# Substitutions in a nanobody against a nitrilase/cyanide hydratase protein

An arginine on a loop of the target meets side chains from all three CDRs of the starting nanobody. It belongs to a protein annotated as nitrilase/cyanide hydratase and apolipoprotein N-acyltransferase, of which this sequence may be one domain.

Target: MKSDLSERGETFREFWTERHLATLTTVRPDGTPHVVAVGVTVDFATGIARVITFRSSKKARMIKEAGEKGIPVAACQIDGPRWSTLEGRAVLREDPESVRDAENRYAARYRQPKPNPERVVIEITVTRVLGNA

Starting nanobody: QVKLEESGGGSVQAGGSLRLSCAASGHTSNILAMGWFRQVPGKEREGVARIVTDSGGTWYADSVRDRFTISQDNAKNTVYLQMNSLKLEDTAIYYCTLELELNGNPFSYRKVWGQGTQVTVSS

Co-folded model of the target and the binder:
């Protein structure tokens, strides 16, 4: 069941639509953290957050190895006193339609991404939201 | 230095329309996005609409979706806000904004604000 984030209010939706980068935190198989900077787009009606990356990246490979079960992740944005974290479960999407959709969403928030045949999508089903925004 | 100049504000009856314009001048290379915020005195500024300059991607606040349209003129560093079906609650000072890329790094940016233009909607 997907979370409906549209009811969290305008301040939350605005914060995740403004131009901010986030950290994406994953846990390696050995239990140690992996944290990198990413762009994130959020579909508030479906509760899906998306991160575009390339197939060979560490985060993509770890998520791919977990298959359809996925892995727990967190994406956090900070802007001065404002902050918000999306916690959820991530799977990897490699099909052209999912990649194109994620690229269009990224373009609407950040900028038009350059074509990249190695691009893949981390799809995060958001299950919990933390923060004051 | 970059400067923003808003125009097109004024008074209109509820149900009416206004079109705001905002022109960027000065060092305008590397503009990533332009947009509009509004502020009712005594309240915090709220985002209204935003357009990403290279993709044309748009965002709108829920309160204005389907009534307001943001657009840009790619040659003039100018953004427009067409405001239709205006309501009393749309009364505010409207500020143009832009996001300016810093140091050639698209993930490092500064937001620039205009002086604001008053929009007053009356019954």
């Amino acid at each position: 069941m997907k979370s409906d984030l549209s009811e969290r209010g305008e301040t939350f939706r605005e914060f995740w639509t403004e131009r901010h980068l986030a950290t994406l935190t994953t846990v390696r198989p050995d239990g140690t953290p992996h944290v990198v900077a990413v762009g994130v787009t959020v579909d508030f009606a479906t509760g899906i957050a998306r991160v575009i990356t390339f197939r060979s990246s560490k985060k993509a490979r770890m998520i791919k190895e977990a298959g359809e079960k996925g892995i727990p992740v967190a994406a956090c944005q900070i802007d001065g006193p404002r902050w918000s974290t999306l916690e959820g479960r991530a799977v990897l999407r490699e099909d052209p339609e999912s990649v194109r959709d994620a690229e269009n969403r990224y373009a609407a928030r950040y900028r038009q991404p350059k074509p990249n045949p190695e691009r893949v999508v981390i799809e995060i089903t958001v299950t919990r939201v933390l923060g004051n925004a | 230095q970059v400067k923003l100049e808003e125009s097109g504000g004024g008074s209109v009856q509820a149900g009416g329309s206004l079109r705001l314009s905002c022109a960027a001048s000065g060092h305008t290379s590397n503009i990533l996005a332009m947009g509009w915020f509004r502020q009712v005195p005594g309240k915090e500024r709220e985002g209204v609409a935003r357009i990403v300059t290279d993709s044309g991607g748009t965002w709108y606040a829920d309160s204005v979706r389907d009534r307001f349209t943001i657009s840009q003129d790619n040659a003039k560093n100018t953004v427009y806000l067409q405001m239709n079906s205006l309501k009393l609650e749309d009364t505010a000072i409207y500020y143009c904004t832009l996001e300016l890329e810093l140091n050639g790094n698209p993930f490092s940016y500064r937001k620039v604000w205009g002086q604001g233009t008053q929009v007053t909607v009356s019954s």

That arginine is R19, and the site around it includes target helices bearing E14 and R109 and a loop bearing R111 and Q112. Numbering runs sequentially along each chain, without an antibody scheme. All structures and binding effects described here are computed predictions, not measurements. Each round alters the baseline, the best nanobody so far, and is judged against it.

## Round 1: D to S at position 54

The short version for D to S at position 54: likely worse binding. In CDR2, D54 rests against target R111 and Q112 and hydrogen-bonds to the Q112 backbone. Serine is shorter and uncharged, so it may offer this loop less, though the variant cannot be placed reliably enough to tell. The baseline stays.

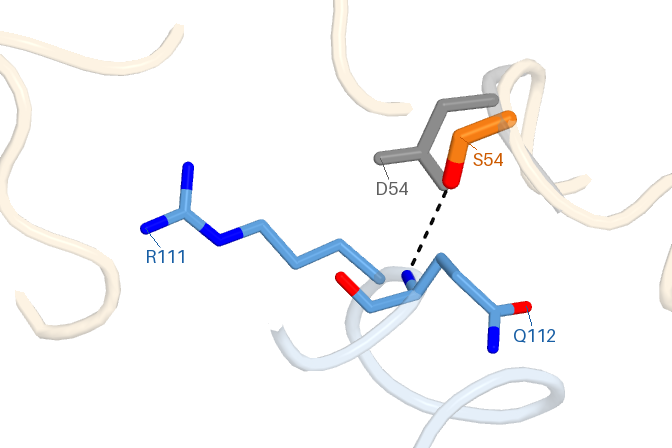
D to S at position 54, with the old side chain in gray, the new one in orange and target R111 and Q112 in blue. Throughout, dashed lines are the polar contacts of just the one model drawn; the text goes by what most predictions agree on, which may be fewer bonds.

## Round 2: A to R at position 33

In the variant with A to R at position 33, the predicted interaction with the target is greatly weakened. A33, in CDR1, has no consistent target contact, and the arginine variant finds no dependable binding position. A long, positive side chain may be hard to fit near target R19 and R109. Alanine remains.

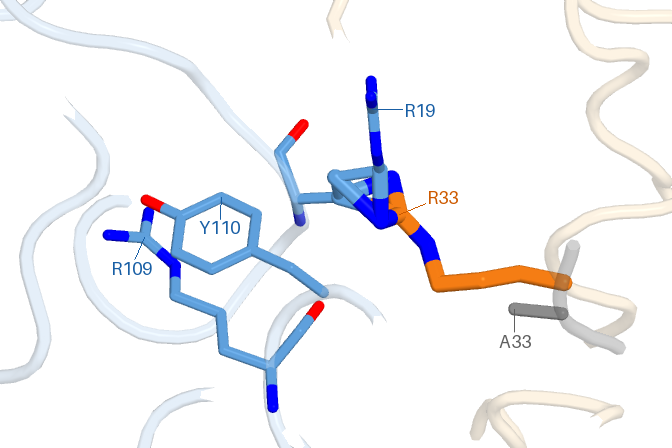
A to R at position 33, with target R19, R109 and Y110.

## Round 3: Y to W at position 109

As a result of Y to W at position 109, much predicted affinity is gained. The CDR3 tyrosine lies against target R19 and hydrogen-bonds to its backbone. Tryptophan keeps both interactions and also reaches target E18 and H20, suggesting that its larger ring covers this loop better.

Elsewhere, binder R45 gains a salt bridge to target E14, and binder D62 no longer sits near the like charge of target E10. Hydrogen bonds from binder G47 and W59 are lost. This variant becomes the baseline.

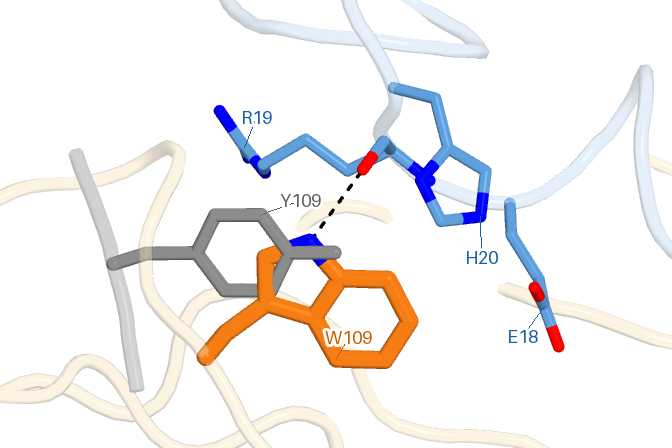
Y to W at position 109, with target E18, R19 and H20.

## Round 4: D to Y at 54, S to N at 55, T to I at 58, F to L at 107

The short version for these four substitutions: likely much worse binding. In the baseline, D54 forms a salt bridge with target R111, S55 hydrogen-bonds to the target A107 backbone, and T58 grazes target A108. F107, in CDR3, nestles against target R19, L21 and Y110.

The variant gives up a charge pair and an aromatic ring while enlarging CDR2. Its placement is uncertain and no single cause can be identified. None of the four is kept.

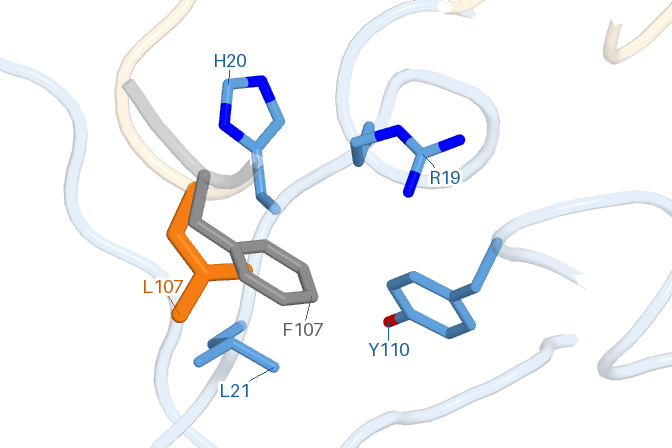
F to L at position 107, with target R19, H20, L21 and Y110 and the variant overlaid on the baseline pose.

## Round 5: D to S at position 54

In the variant with D to S at position 54, now alongside W109, the modelled interaction is weakened. Serine exchanges the salt bridge to target R111 for a hydrogen bond to the target Q112 backbone. The nanobody also shifts: binder R45 loses its salt bridge to target E14, while binder D62 gains one to target R13. The cost may lie in this wider rearrangement. D54 stays.

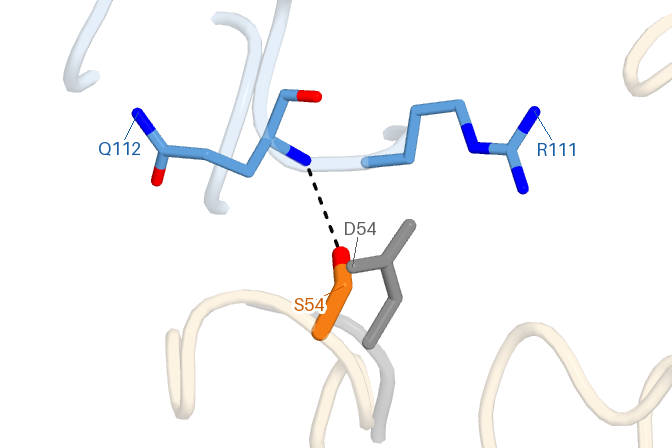
D to S at position 54, with target R111 and Q112.

## Round 6: L to W at 32, T to R at 58, P to Y at 106, K to S at 111

As a result of these four substitutions, much predicted affinity is lost. Binder L32 leans on target R19, while T58 and P106 only brush the target. Binder K111, in CDR3, forms salt bridges with target E14 and E18.

Serine cannot replace those charge pairs, and the other changes add bulk. Either could matter, but no trustworthy complex emerges to distinguish them. The baseline is unchanged.

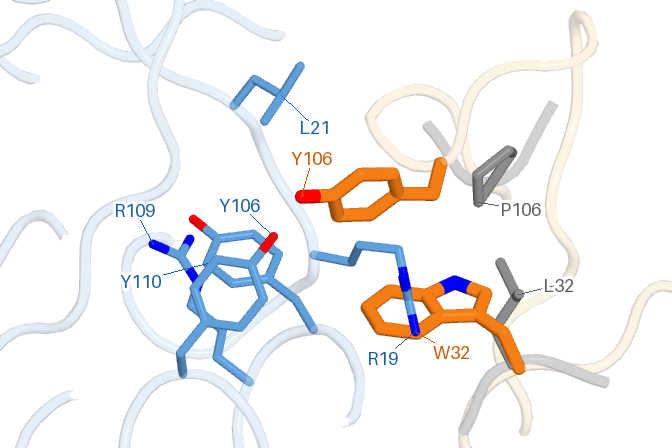
P to Y at position 106 and L to W at position 32, with target R19, L21, R109 and Y110 and the variant overlaid on the baseline pose.

## Round 7: E to L at position 99

The short version for E to L at position 99: likely much worse binding. E99, in CDR3, makes only glancing contact with target E18 and R19. Leucine settles against R19, but the nanobody moves, taking binder L32 from R19 to target R111 and breaking the bridge between binder R45 and target E14.

A negative charge near R19 may be useful even without close contact, and a greasy side chain cannot supply it. E99 is retained.

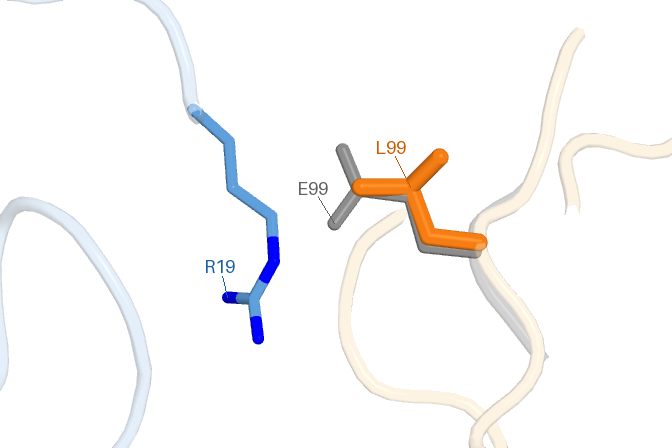
E to L at position 99, with target R19 and the old binder overlaid on the new pose.

## Round 8: L to V at 32, R to H at 50, W to F at 59, S to L at 108

In the variant with these four substitutions, the predicted interaction is strengthened. Binder R50 hydrogen-bonds to the target backbone at T17, A108 and R109, but holds its positive charge near target R19. H50 gives up those bonds and rests against R19. Histidine is usually uncharged, so it plausibly relieves repulsion.

Also in CDR2, W59 lies on target T17, whereas F59 spans E14, T17 and E18. V32 meets target R111 in place of the R19 contact of L32. Neither residue at position 108 touches the target consistently.

The nanobody shifts, bringing binder A33 against target R19 and parting binder R45 from target E14. No substitution can take the credit alone, and all four enter the baseline.

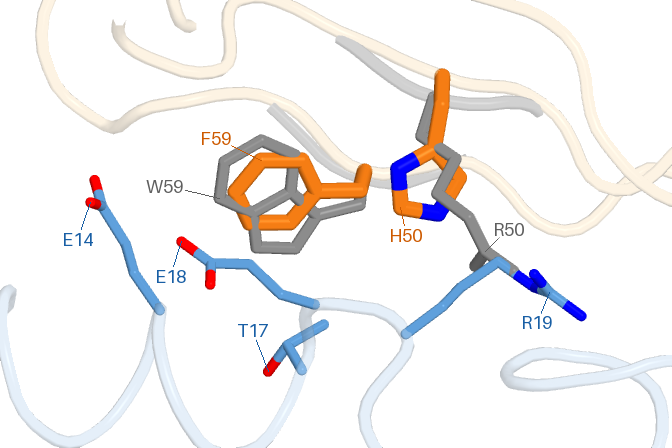
R to H at position 50 and W to F at position 59, with target E14, T17, E18 and R19 and the old binder overlaid on the new pose.

## Round 9: D to S at position 54

As a result of D to S at position 54 on this baseline, predicted affinity is gained. D54 here lies against target R111 and Q112, with a salt bridge to the former and a hydrogen bond to the backbone of the latter. Serine keeps only the hydrogen bond, so the contacts do not explain the gain.

The same substitution is unfavorable in rounds 1 and 5, which suggests that its value depends on the surrounding residues and pose. S54 is carried forward.

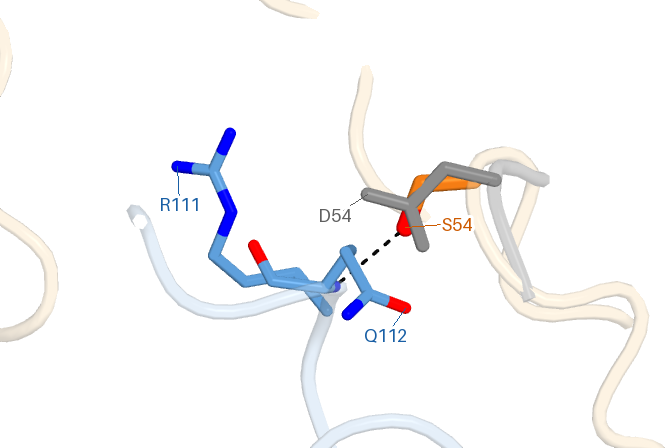
D to S at position 54, with target R111 and Q112.

## Round 10: S to Y at 55, F to Y at 59, E to R at 99, E to I at 101

The short version for these four substitutions: likely much worse binding. In the baseline, E99 and E101 of CDR3 form salt bridges with target R19 and R111, respectively. S55 sits against target A107, and F59 spans target E14, T17 and E18.

Removing both acids and adding an arginine probably suits this positive patch poorly. The variant has no reliable placement, however, and the tyrosines may also contribute. All four are dropped.

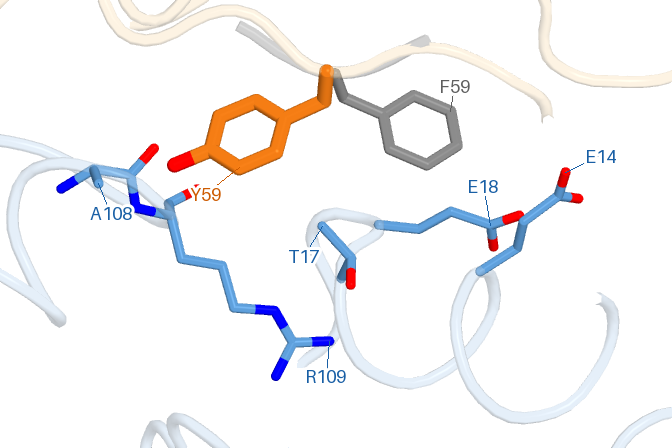
F to Y at position 59, with target E14, T17, E18, A108 and R109 and the variant overlaid on the baseline pose.

## Round 11: V to I at 52, S to G at 54, G to A at 57, F to Y at 107

In the variant with these four substitutions, the modelled interaction is greatly weakened. Binder V52 touches target Y110, S54 bonds to the target Q112 backbone, and G57 skims target A108. Binder F107 occupies a nonpolar patch of target L21, A37 and V38.

Tyrosine would bring a hydroxyl to that patch, and glycine removes the hydroxyl at position 54. With no dependable complex, these remain possible causes only. The baseline stands.

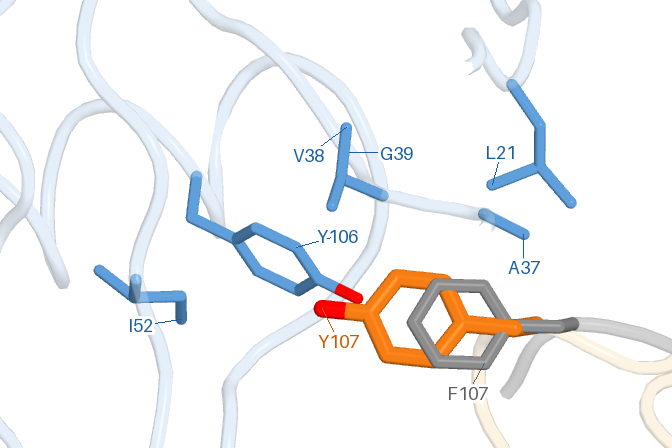
F to Y at position 107, with target L21, A37, V38 and G39.

## Round 12: E to S at position 101

As a result of E to S at position 101, much predicted affinity is lost. Glutamate lies along target R111 and pairs with its charge, while serine manages only a hydrogen bond. This single change suggests that polarity alone is insufficient, and that R111 favors a partner with reach and negative charge. E101 stays.

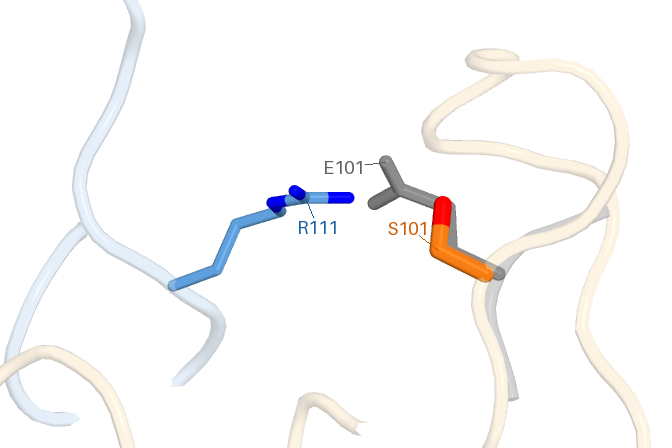
E to S at position 101, with target R111.

## Round 13: S to Y at position 55

The short version for S to Y at position 55: likely much worse binding. Serine fits against target A107 and hydrogen-bonds to its backbone. The tyrosine variant cannot be placed with confidence, perhaps because a ring is too large for so close an approach. This substitution alone could account for the loss in round 10, though it does not clear the others. S55 is kept.

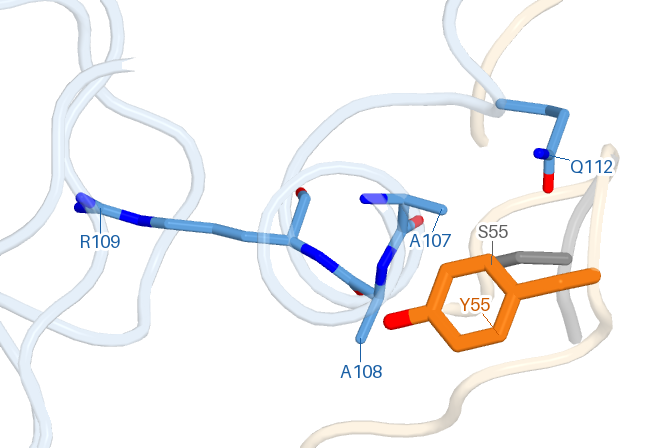
S to Y at position 55, with target A107, A108, R109 and Q112 and the variant overlaid on the baseline pose.

## Round 14: S to V at position 54

In the variant with S to V at position 54, the predicted interaction is greatly weakened, and the binding position becomes uncertain. Serine and aspartate can both hydrogen-bond to the target Q112 backbone. Valine has a branched, nonpolar side chain, which probably suits that polar contact poorly. S54 remains.

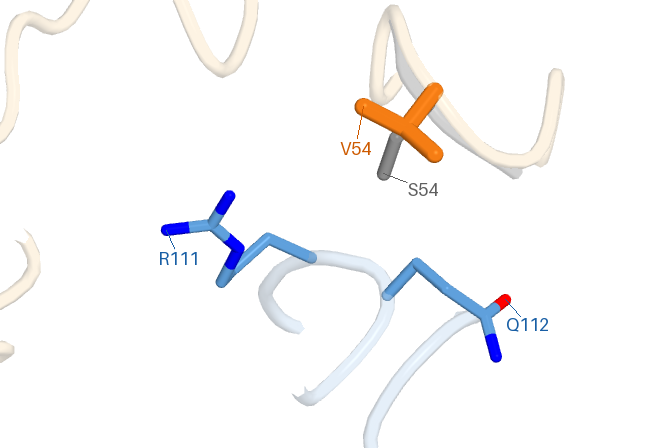
S to V at position 54, with target R111 and Q112 and the variant overlaid on the baseline pose.

## Round 15: A to W at 33, S to K at 54, S to Y at 55, F to Y at 107

As a result of these four substitutions, much predicted affinity is lost. Tryptophan replaces the small A33 beside target R19, and lysine puts a positive charge near target R111. Tyrosines replace S55 at target A107 and F107 at the target's nonpolar patch.

No convincing complex results. Because Y55 is already very unfavorable alone, this round says little about the other three. None is adopted.

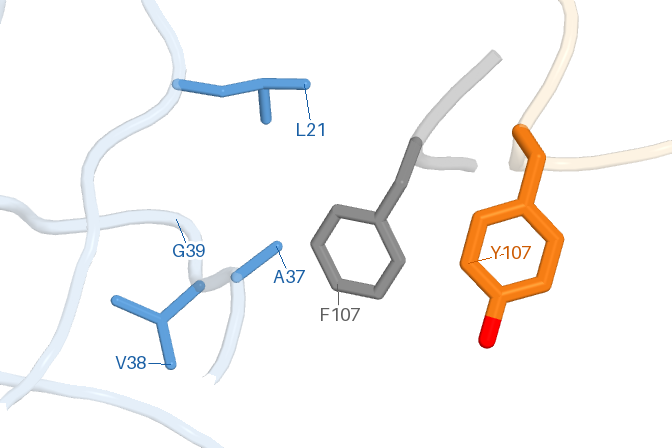
F to Y at position 107, with target L21, A37, V38 and G39 and the variant overlaid on the baseline pose.

## Round 16: V to T at 32, V to L at 52, S to D at 55, F to L at 59

The short version for these four substitutions: likely much worse binding. Binder V32 and V52 rest against target R111 and Y110, S55 bonds to the target A107 backbone, and F59 covers target E14, T17 and E18.

Each change is modest, but together they may disturb the fit across CDR1 and CDR2. The variant's placement is too uncertain to single one out. The baseline carries on.

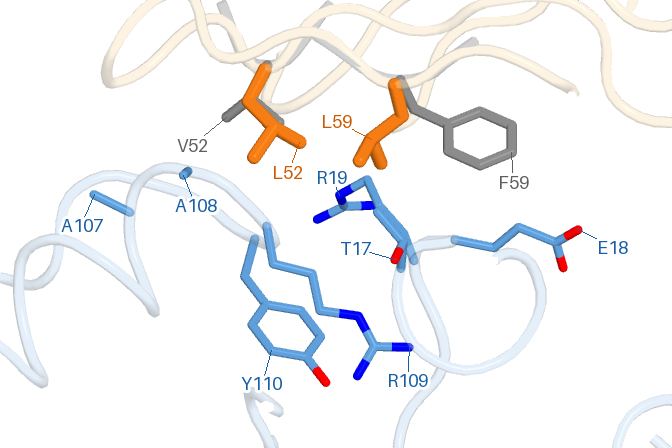
V to L at position 52 and F to L at position 59, with target T17, E18, R19, A107 and Y110 and the variant overlaid on the baseline pose.

## Round 17: E to D at position 99

In the variant with E to D at position 99, the computed interaction is weakened. Both acids form a salt bridge with target R19, so the contacts alone do not explain the difference. Aspartate is one carbon shorter and may reach R19 at a poorer angle. E99 stays.

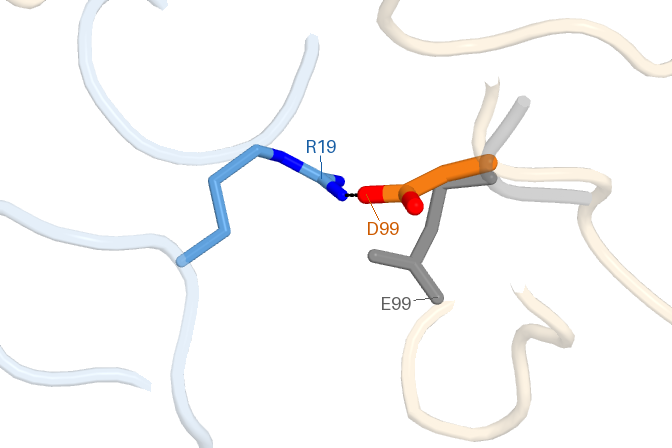
E to D at position 99, with target R19.

## The resulting nanobody

The best design is the one from round 9, predicted to bind far better than the start and with a confidently modelled interface. It carries L to V at position 32, R to H at 50, D to S at 54, W to F at 59, S to L at 108 and Y to W at 109.

Final nanobody: QVKLEESGGGSVQAGGSLRLSCAASGHTSNIVAMGWFRQVPGKEREGVAHIVTSSGGTFYADSVRDRFTISQDNAKNTVYLQMNSLKLEDTAIYYCTLELELNGNPFLWRKVWGQGTQVTVSS

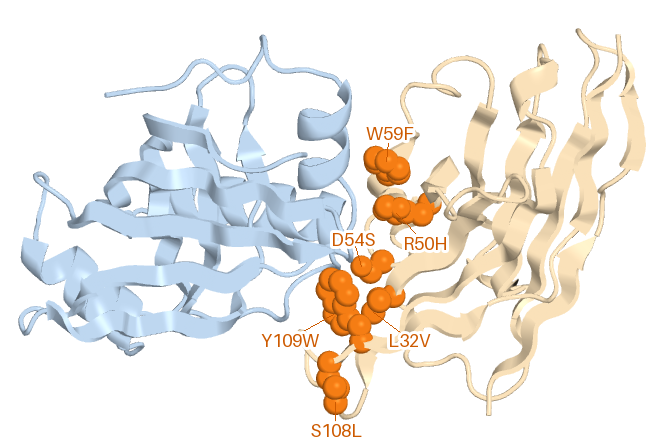
The final complex, with the target in pale blue, the binder in pale orange and side chains that differ from the start as orange spheres.

## What the predictions favor against this target

The predictions favor glutamates at binder positions 99 and 101, paired with target R19 and R111. They also favor tryptophan at 109, which in the final complex lies against target R19, H20, L21 and Y110. Phenylalanines at 107 and 59 cover the target's nonpolar patch and its E14 to E18 stretch, although neither position is tested alone.

Small polar side chains suit positions 54 and 55, beside the target backbone at Q112 and A107. Serine is preferred over aspartate at 54 only after the round 8 changes, whose V32, H50, F59 and L108 are supported only as a set.

The predictions disfavor arginine at 33, valine at 54, tyrosine at 55, and shortening or neutralizing either glutamate. More tentatively, they argue against added bulk in CDR2 and positive charge facing the target's arginines.